The target is ParE from Roseobacteraceae, a plasmid stabilization system protein, and the binder is an antibody Fv.

Target sequence: MRVVYLRSAAADLRWLRSYYGRVFPDGVPKARAAVRRMESLLLDNPFIGTATHRPEVRRLRIARTPFFVLYRPAPERIEILRVIDSRSLDSTIEAD

Starting design: VH: QVQLVESGGGVVQPGGSLRLSCAASGFTFSSYNMHWVRQVPGKGLEWVAIIADDDGEEYYADSVQGRFTISRDNSKKTLFLRMNSLRAEDTAVYYCAKKEKKGSPSYYWGQGTLVTVSS VL: DIQMTQSPSTLSASVGDRVTITCRASQGISNYLAWYQQKPGKAPKLLIYKASTLESGVPSRFSGSGSGTEFTLTITSLQPEDFATYYCQQRYNSETFGQGTKVEIK

Modelled complex:
């Protein structure tokens, strides 16, 4: 089992890394570590996130960050669909 | 060799409290997420709680949220489950578990400790 | 929530028999199904995941099939070490187990 970032989530992460690297560079290593811990938890139990209106999609806050992921547990992988800053207008977006 | 040994089970009345412990050895305890899973005798398994490695974010099944607390002491290589407001449906054998490795579908399990919630 | 129902609850068989256990989900779960074996006093052991994929080290006499709502575990030549309780588990939207099937010596 592995964590896979779909195209939309990879784009979210690329934008966030670029923005954080310019604005809050001291926070980048902590954010990276928090993402790795979130991935480890999801690999251990894919269902720790809260349910959304779509039964196959879940939401999980990345602990100690303002970010959350929308993700889908699949038989052989965890599919990350979005990475969203909870402080932005996009934070009201649910899966789909 | 990985060993997980649960203790602290017993008989308790509804509304009562218990604290379970799990002594771990044979692996770098602080580097692993740790799990509590339970099994009603003659029934299937139910995930109860997980605590992240090292500094430990905690996650709970809906059935125990607000009543149970998972914790860890990495210096003593010990995992805990404090159970409050116990109900008859909490009667089960409680297992301490860890994944064999990250992404593995398989766990190492303890021997379990029985909790009976009965009048 | 998704309920998992196994049949039979108990099955008596002899060494060498072909054994079939079924698991039904209350709604479609695609192939998000696992099978476990548990012997008395021991923790459960994963046999099959994704409905039909054998876990490493599991003998080839075990096989799984099905999708959607109906799934089957088959043991093609029962061995003495296969007398145990077997559980199915859905992983579609949570982790829900069936009630178990005990395979006993006839």
């Amino acid at each position: 089992m592995r964590v896979v970032y779909l195209r939309s989530a990879a784009a979210d992460l690329r934008w966030l890394r670029s923005y954080y690297g310019r604005v809050f560079p001291d926070g980048v290593p902590k954010a990276r570590a928090a993402v790795r811990r979130m991935e480890s938890l999801l690999l251990d139990n894919p269902f720790i996130g809260t349910a959304t209106h779509r039964p196959e999609v879940r939401r999980l806050r990345i602990a100690r960050t303002p970010f959350f992921v929308l993700y889908r547990p699949a038989p052989e992988r965890i599919e990350i669909l979005r990475v969203i800053d909870s402080r932005s207008l996009d934070s009201t977006i649910e899966a789909d | 060799q990985v060993q997980l040994v649960e203790s602290g089970g017993g008989v308790v009345q509804p509304g009562g409290s218990l604290r379970l412990s799990c002594a771990a050895s044979g692996f770098t305890f602080s580097s692993y997420n740790m799990h509590w899973v339970r099994q009603v005798p003659g029934k299937g398994l139910e995930w109860v709680a997980i605590i992240a490695d090292d500094d430990g974010e905690e996650y709970y099944a809906d059935s125990v949220q607000g009543r149970f607390t998972i914790s860890r002491d990495n210096s003593k290589k010990t995992l805990f489950l404090r159970m409050n407001s116990l109900r008859a449906e909490d009667t089960a054998v409680y297992y301490c578990a860890k994944k064999e490795k990250k992404g593995s579908p398989s766990y190492y399990w303890g021997q379990g400790t029985l909790v009976t919630v009965s009048s | 929530d998704i309920q998992m129902t196994q049949s039979p609850s108990t099955l008596s068989a002899s060494v060498g028999d072909r054994v079939t256990i079924t698991c039904r989900a209350s709604q479609g779960i695609s192939n998000y199904l696992a099978w476990y074996q548990q012997k008395p006093g021991k923790a459960p052991k994963l046999l099959i995941y994704k409905a039909s994929t054998l876990e490493s080290g599991v003998p080839s006499r075990f096989s799984g099939s099905g999708s959607g709502t109906e799934f089957t575990l088959t043991i093609t030549s029962l061995q003495p070490e296969d007398f145990a309780t077997y559980y199915c588990q859905q992983r579609y939207n949570s982790e829900t187990f069936g009630q178990g099937t005990k395979v006993e010596i006839k």

The site centres on target Ser40, Leu41 and Asp44 in a helix, the following loop with Phe47 and Ile48, and nearby stretches from Arg58 to Arg64 and Pro73 to Glu76. Numbering is sequential along each chain, with no antibody numbering scheme. All structures and binding changes here are computed predictions, not observations. Each variant is made from the current lead, initially the starting design, and compared with it.

Light-chain Arg91 rests on target Phe47, while light-chain Ser94 grazes target Phe47 and Arg58. Would Arg91 to Tyr with Ser94 to Asp hurt the binder's grip?

Prediction: Yes, it would weaken binding. Both new side chains keep the old contacts, and heavy-chain Glu57 even gains a salt bridge to target Arg64, so the contacts do not explain the loss.

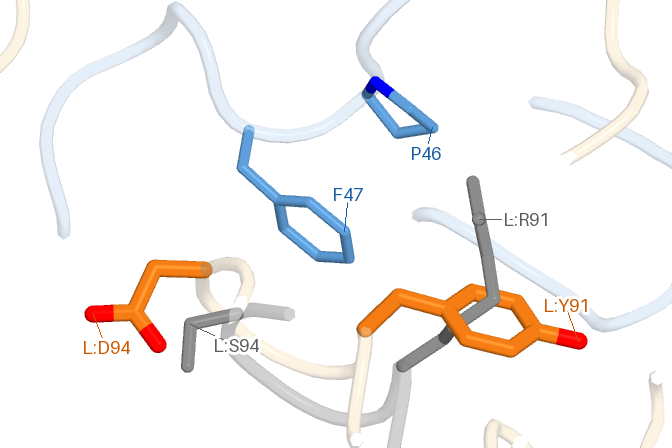
Light-chain Arg91 to Tyr and Ser94 to Asp near target Pro46 and Phe47, with old side chains gray, new ones orange and target residues blue. Dashes in these pictures mark polar contacts in a single prediction; the text follows the consensus of the predictions, so the two can differ.

Heavy-chain Tyr59 lies against target Leu41, Ile48 and Leu60. Light-chain Tyr32 meets target Pro73, Ala74 and Pro75, and light-chain Arg91 meets target Phe47. What happens with Tyr59 to Trp, Tyr32 to Lys and Arg91 to Tyr?

Prediction: Binding gets much weaker, and no reliable pose emerges. Tryptophan may crowd the hydrophobic patch, though any of the three could be responsible.

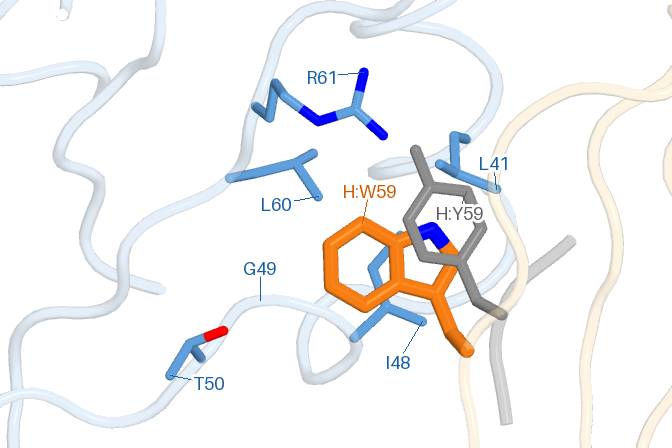
Heavy-chain Tyr59 to Trp among target Leu41, Ile48 and Leu60.

Heavy-chain Gly103 skims target Met1 and Leu43, light-chain Tyr92 skims target Phe47, and light-chain Asn93 makes a backbone hydrogen bond to target Arg58. Are Gly103 to Ser, Tyr92 to His and Asn93 to Lys beneficial together?

Prediction: No, they are highly detrimental, leaving the pose uncertain. Lysine near target Arg58 may be repelled, or losing glycine may restrict the heavy-chain loop.

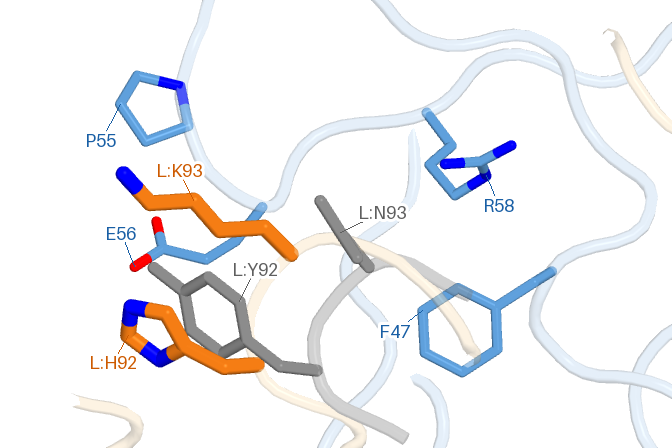
Light-chain Asn93 to Lys and Tyr92 to His near target Phe47 and Arg58.

Heavy-chain Ala52 touches target Leu41, heavy-chain Asp55 pairs with target Arg64, and light-chain Arg91 sits on target Phe47. Is combining Ala52 to Val, Asp55 to Gly and Arg91 to Tyr a help, a hindrance or neither?

Prediction: A major hindrance, with no dependable complex. Glycine cannot form the salt bridge and valine adds bulk, but their effects cannot be separated from tyrosine's.

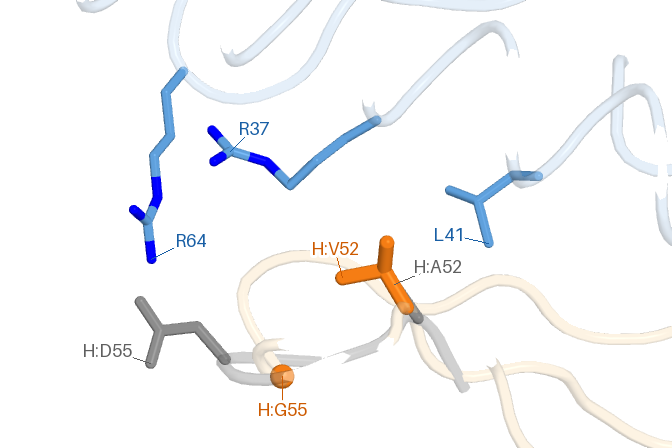
Heavy-chain Ala52 to Val and Asp55 to Gly near target Arg37, Leu41 and Arg64.

Heavy-chain Glu100 and Lys102 have no steady target contact, and light-chain Ser94 only brushes target Phe47 and Arg58. Should Glu100 to Lys, Lys102 to Arg and Ser94 to Asn make a poorer binder?

Prediction: No, it should bind better, and all three mutations enter the current lead. Their own contacts are unchanged, but heavy-chain Asp54 gains a salt bridge to target Arg37, while heavy-chain Asn33 loses its bond to the target Ser40 backbone. The benefit may be indirect, through loop shape or overall charge.

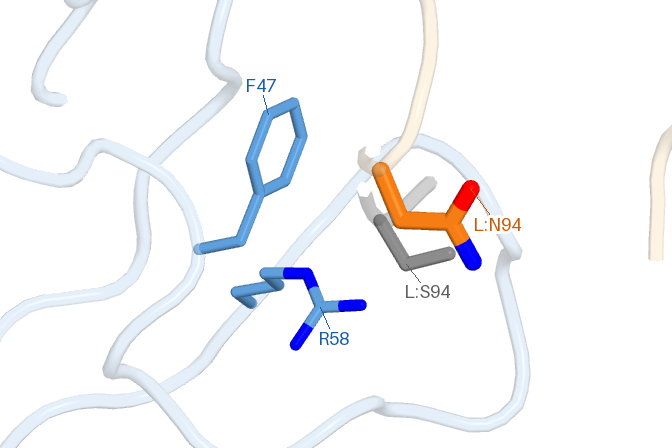
Light-chain Ser94 to Asn beside target Phe47 and Arg58.

In this lead, heavy-chain Asp55 only grazes target Arg64, light-chain Tyr32 rests on target Pro75, and light-chain Arg91 brushes target Phe47. What follows from Asp55 to Gln, Tyr32 to Lys and Arg91 to His?

Prediction: Probably weaker engagement. Light-chain Lys32 keeps the proline contact and pairs with target Glu76, but light-chain Lys50 and Glu95 lose their packing on target Glu76 and Phe47. The new charge pair may not repay that loss.

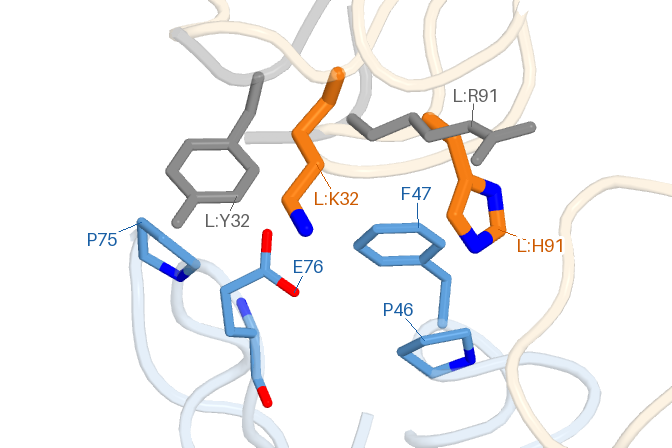
Light-chain Tyr32 to Lys and Arg91 to His near target Phe47, Pro75 and Glu76.

Heavy-chain Ala52 sits against target Leu41, and light-chain Asn94 skims target Phe47 and Arg58. Would Ala52 to Val with Asn94 to Asp hurt the grip?

Prediction: Yes, it would weaken binding. Valine leans on target Arg37 instead, heavy-chain Asp54 loses its salt bridge there, and heavy-chain Tyr59 leaves target Leu60. The branched side chain may disturb its neighbours.

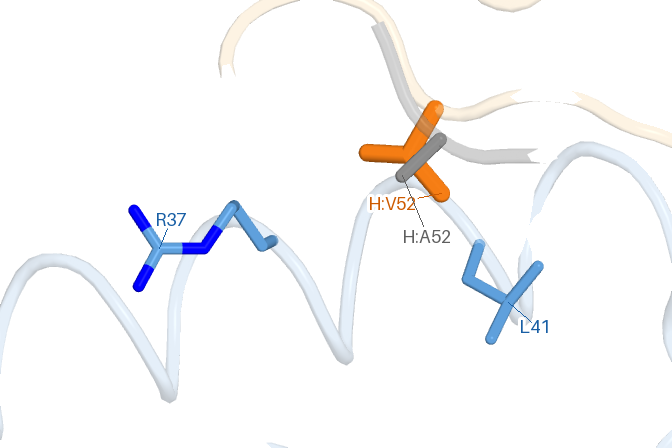
Heavy-chain Ala52 to Val between target Arg37 and Leu41.

Heavy-chain Asn33 hydrogen-bonds to target Ser40 and Asp44, and heavy-chain Ala52 touches target Leu41. What happens with Asn33 to His and Ala52 to Glu?

Prediction: Binding gets weaker. Histidine keeps the bond to target Ser40 but only packs against Asp44. Glutamate pairs with target Arg37 as heavy-chain Asp54 lets go, so the variant seemingly swaps one salt bridge for another while losing a central hydrogen bond.

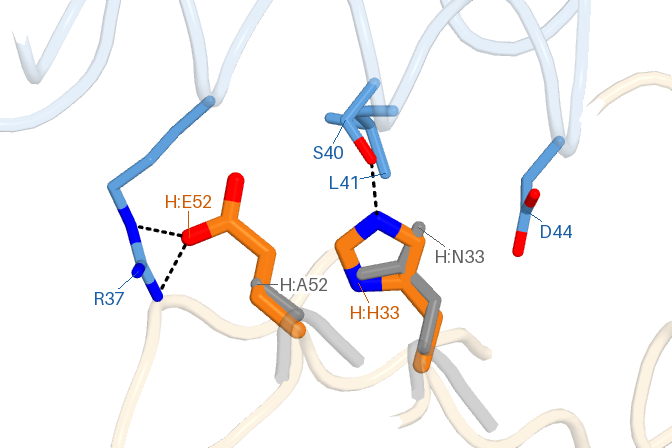
Heavy-chain Asn33 to His and Ala52 to Glu near target Arg37, Ser40, Leu41 and Asp44.

Heavy-chain Asn33 bonds to target Ser40 and Asp44, heavy-chain Gly103 grazes target Asp44, and light-chain Asn94 grazes target Phe47 and Arg58. Are Asn33 to Val, Gly103 to Val and Asn94 to Ile beneficial?

Prediction: No, they are severely detrimental, and no trustworthy pose remains. Valine's side chain cannot hydrogen-bond, which plausibly contributes at heavy-chain position 33.

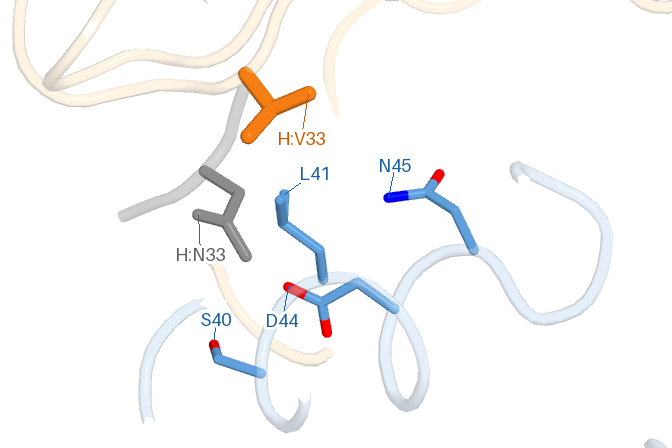
Heavy-chain Asn33 to Val facing target Ser40 and Asp44.

Heavy-chain His35 bonds to and packs against target Asp44, while light-chain Glu95 lies on target Phe47. What is the verdict on His35 to Asn with Glu95 to Gly?

Prediction: A large hindrance. Asparagine keeps the hydrogen bond without the packing, and glycine makes no steady contact. Heavy-chain Tyr107 gains a bond to target Asp44, but heavy-chain Asn33 loses its hold there. Smaller side chains probably leave both spots underfilled.

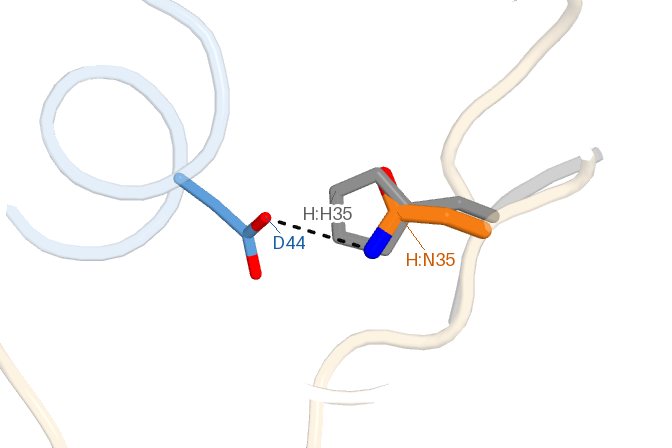
Heavy-chain His35 to Asn beside target Asp44.

Heavy-chain Asn33 links target Ser40 and Asp44, and light-chain Arg91 lightly touches target Phe47. Should Asn33 to Ser with Arg91 to Tyr bind worse than the current lead?

Prediction: Yes, far worse, with no credible pose. Serine is polar but may be too short to reach both partners. However, tyrosine at light-chain position 91 has also accompanied earlier losses.

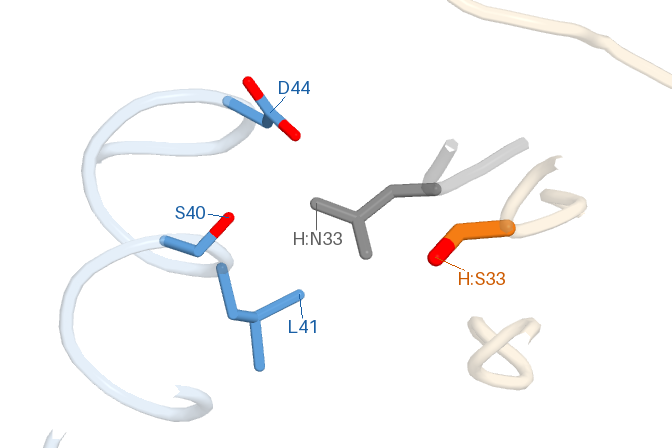
Heavy-chain Asn33 to Ser near target Ser40, Leu41 and Asp44.

Light-chain Lys50 forms a salt bridge with target Glu76, and light-chain Glu95 rests on target Phe47. What follows from Lys50 to Arg and Glu95 to Trp?

Prediction: Probably weaker engagement. Arginine only brushes target Met1 and Glu76, and tryptophan leaves target Phe47 to graze Asn45. Keeping the charge apparently does not guarantee the geometry for a salt bridge.

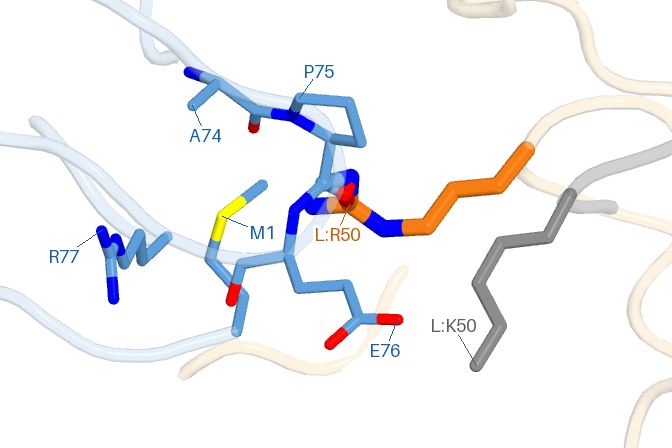
Light-chain Lys50 to Arg near target Met1, Pro75 and Glu76.

Heavy-chain Tyr59 covers target Leu41, Ile48 and Leu60, while light-chain Asn94 skims target Phe47 and Arg58. Would Tyr59 to Asp with Asn94 to Tyr hurt the grip?

Prediction: Yes, it would weaken binding greatly, leaving the pose unresolved. A short, charged side chain likely suits this hydrophobic patch poorly.

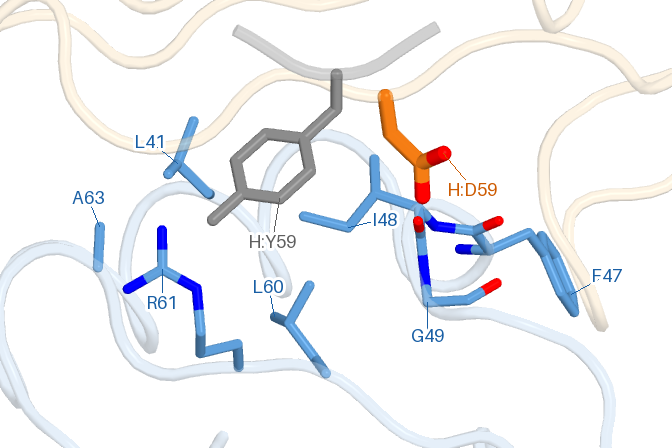
Heavy-chain Tyr59 to Asp, laid onto the current lead's pose, near target Leu41, Ile48 and Leu60.

Heavy-chain Asp54 pairs with target Arg37 and Arg64, and light-chain Asn94 brushes target Phe47 and Arg58. What happens with Asp54 to Leu and Asn94 to Tyr?

Prediction: Binding gets weaker. Tyrosine settles against target Phe47, but leucine only grazes target Arg37, and the lost salt bridges probably outweigh the gain. Since this tyrosine permits a pose here, heavy-chain Asp59 looks the likelier cause of the previous variant's larger loss.

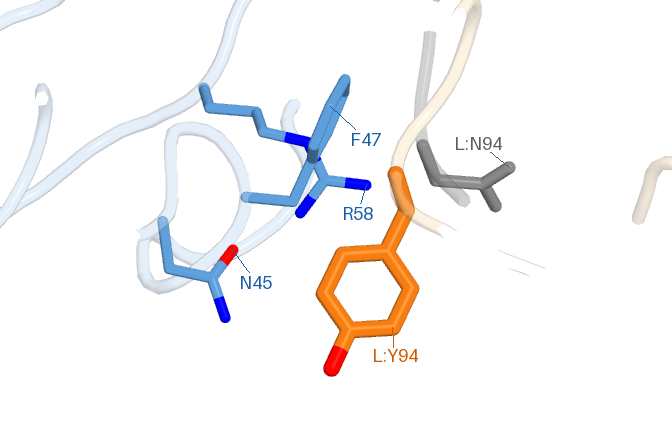
Light-chain Asn94 to Tyr near target Asn45, Phe47 and Arg58.

Heavy-chain Asn33 bonds to target Ser40 and Asp44, and heavy-chain Ile50 lies against target Leu41. Can Asn33 to Tyr with Ile50 to Ser be considered beneficial?

Prediction: No, it is strongly detrimental, and the complex cannot be placed reliably. Tyrosine may overfill a snug polar site, while serine offers little hydrophobic surface.

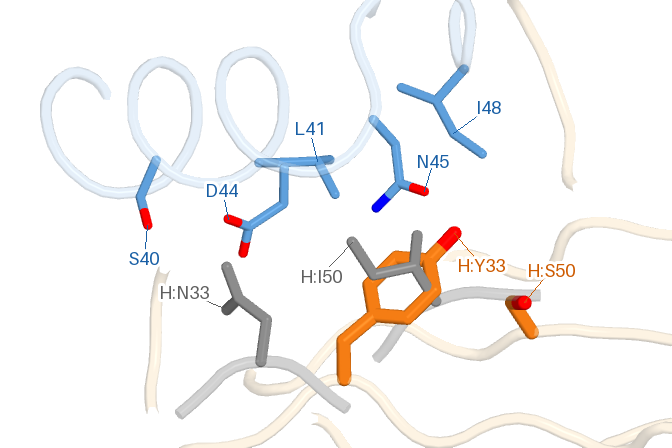
Heavy-chain Asn33 to Tyr and Ile50 to Ser near target Ser40, Leu41 and Asp44.

Heavy-chain Lys99 lies against target Asp44, light-chain Lys50 pairs with target Glu76, and light-chain Glu95 touches target Phe47. Do Lys99 to Tyr, Lys50 to Asn and Glu95 to Val help or hinder?

Prediction: They hinder greatly. Tyrosine packs on target Asp44 and bonds to its backbone, and valine keeps the contact with target Phe47, but asparagine shifts to target Pro75 with no salt bridge. Removing positive charges beside two target acids is the likely cost.

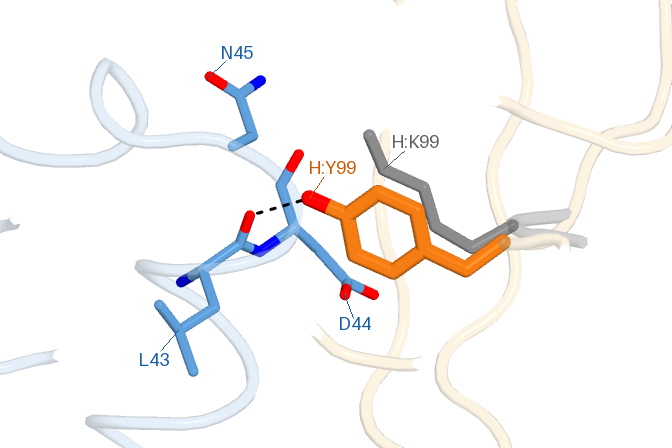
Heavy-chain Lys99 to Tyr near target Leu43, Asp44 and Asn45.

Heavy-chain Asp55 just grazes target Arg64, and heavy-chain Glu58 has no steady target contact. Should Asp55 to Gly with Glu58 to Gln bind worse than the current lead?

Prediction: No, it should bind better, and both mutations are kept. Neither new residue holds the target, but heavy-chain Asn33 regains the target Ser40 backbone, heavy-chain Ile50 reaches target Asp44, and heavy-chain Gly103 bonds backbone to backbone with target Met1. The loop may settle better with fewer acids. Unlike in the earlier glycine variant, heavy-chain Asp54 already pairs with target Arg64, which may make Asp55 dispensable.

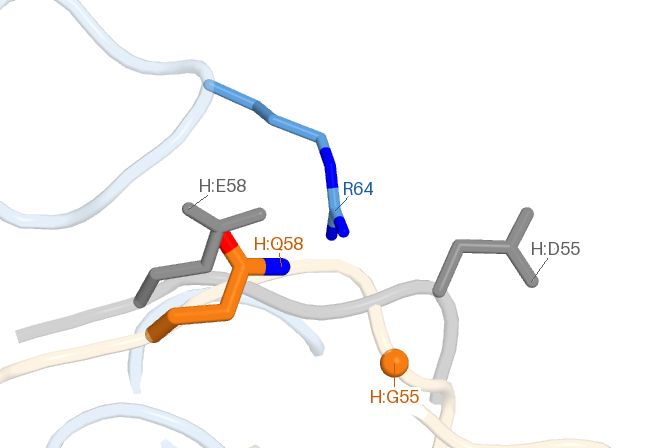
Heavy-chain Asp55 to Gly and Glu58 to Gln near target Arg64.

This variant is the best overall, with a confidently modelled interface and far better predicted binding than the start. It carries heavy-chain Asp55 to Gly, Glu58 to Gln, Glu100 to Lys and Lys102 to Arg, plus light-chain Ser94 to Asn.

Final design: VH: QVQLVESGGGVVQPGGSLRLSCAASGFTFSSYNMHWVRQVPGKGLEWVAIIADDGGEQYYADSVQGRFTISRDNSKKTLFLRMNSLRAEDTAVYYCAKKKKRGSPSYYWGQGTLVTVSS VL: DIQMTQSPSTLSASVGDRVTITCRASQGISNYLAWYQQKPGKAPKLLIYKASTLESGVPSRFSGSGSGTEFTLTITSLQPEDFATYYCQQRYNNETFGQGTKVEIK

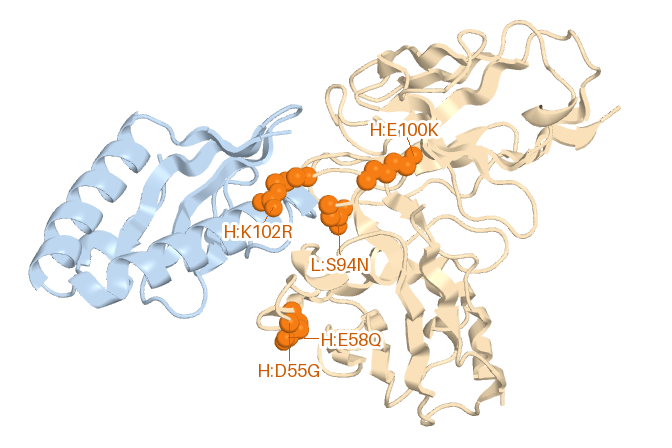
The final complex, with the target pale blue, the binder pale orange and the side chains that differ from the start as orange spheres.

What does this target want from a binder? The predictions favor a close polar fit around target Ser40 and Asp44, supplied by heavy-chain Asn33, His35 and Lys99. Target Leu41, Ile48 and Leu60 suit hydrophobic cover from heavy-chain Trp47, Ile50 and Tyr59, with a small Ala52 alongside. Target Arg37 and Arg64 suit an acid at heavy-chain position 54, and target Glu76 suits light-chain Lys50. Light-chain Tyr32 covers target Pro75, light-chain Glu95 lies on target Phe47, and light-chain Asn93 bonds through its backbone to target Arg58.

The predictions discourage resizing the polar core, charging the hydrophobic patch, breaking those salt bridges, or replacing light-chain Arg91 or heavy-chain Gly103. The modelled gains come from peripheral changes that include removing acids with little target contact. Because mutations always come in groups, each single-position preference remains an inference.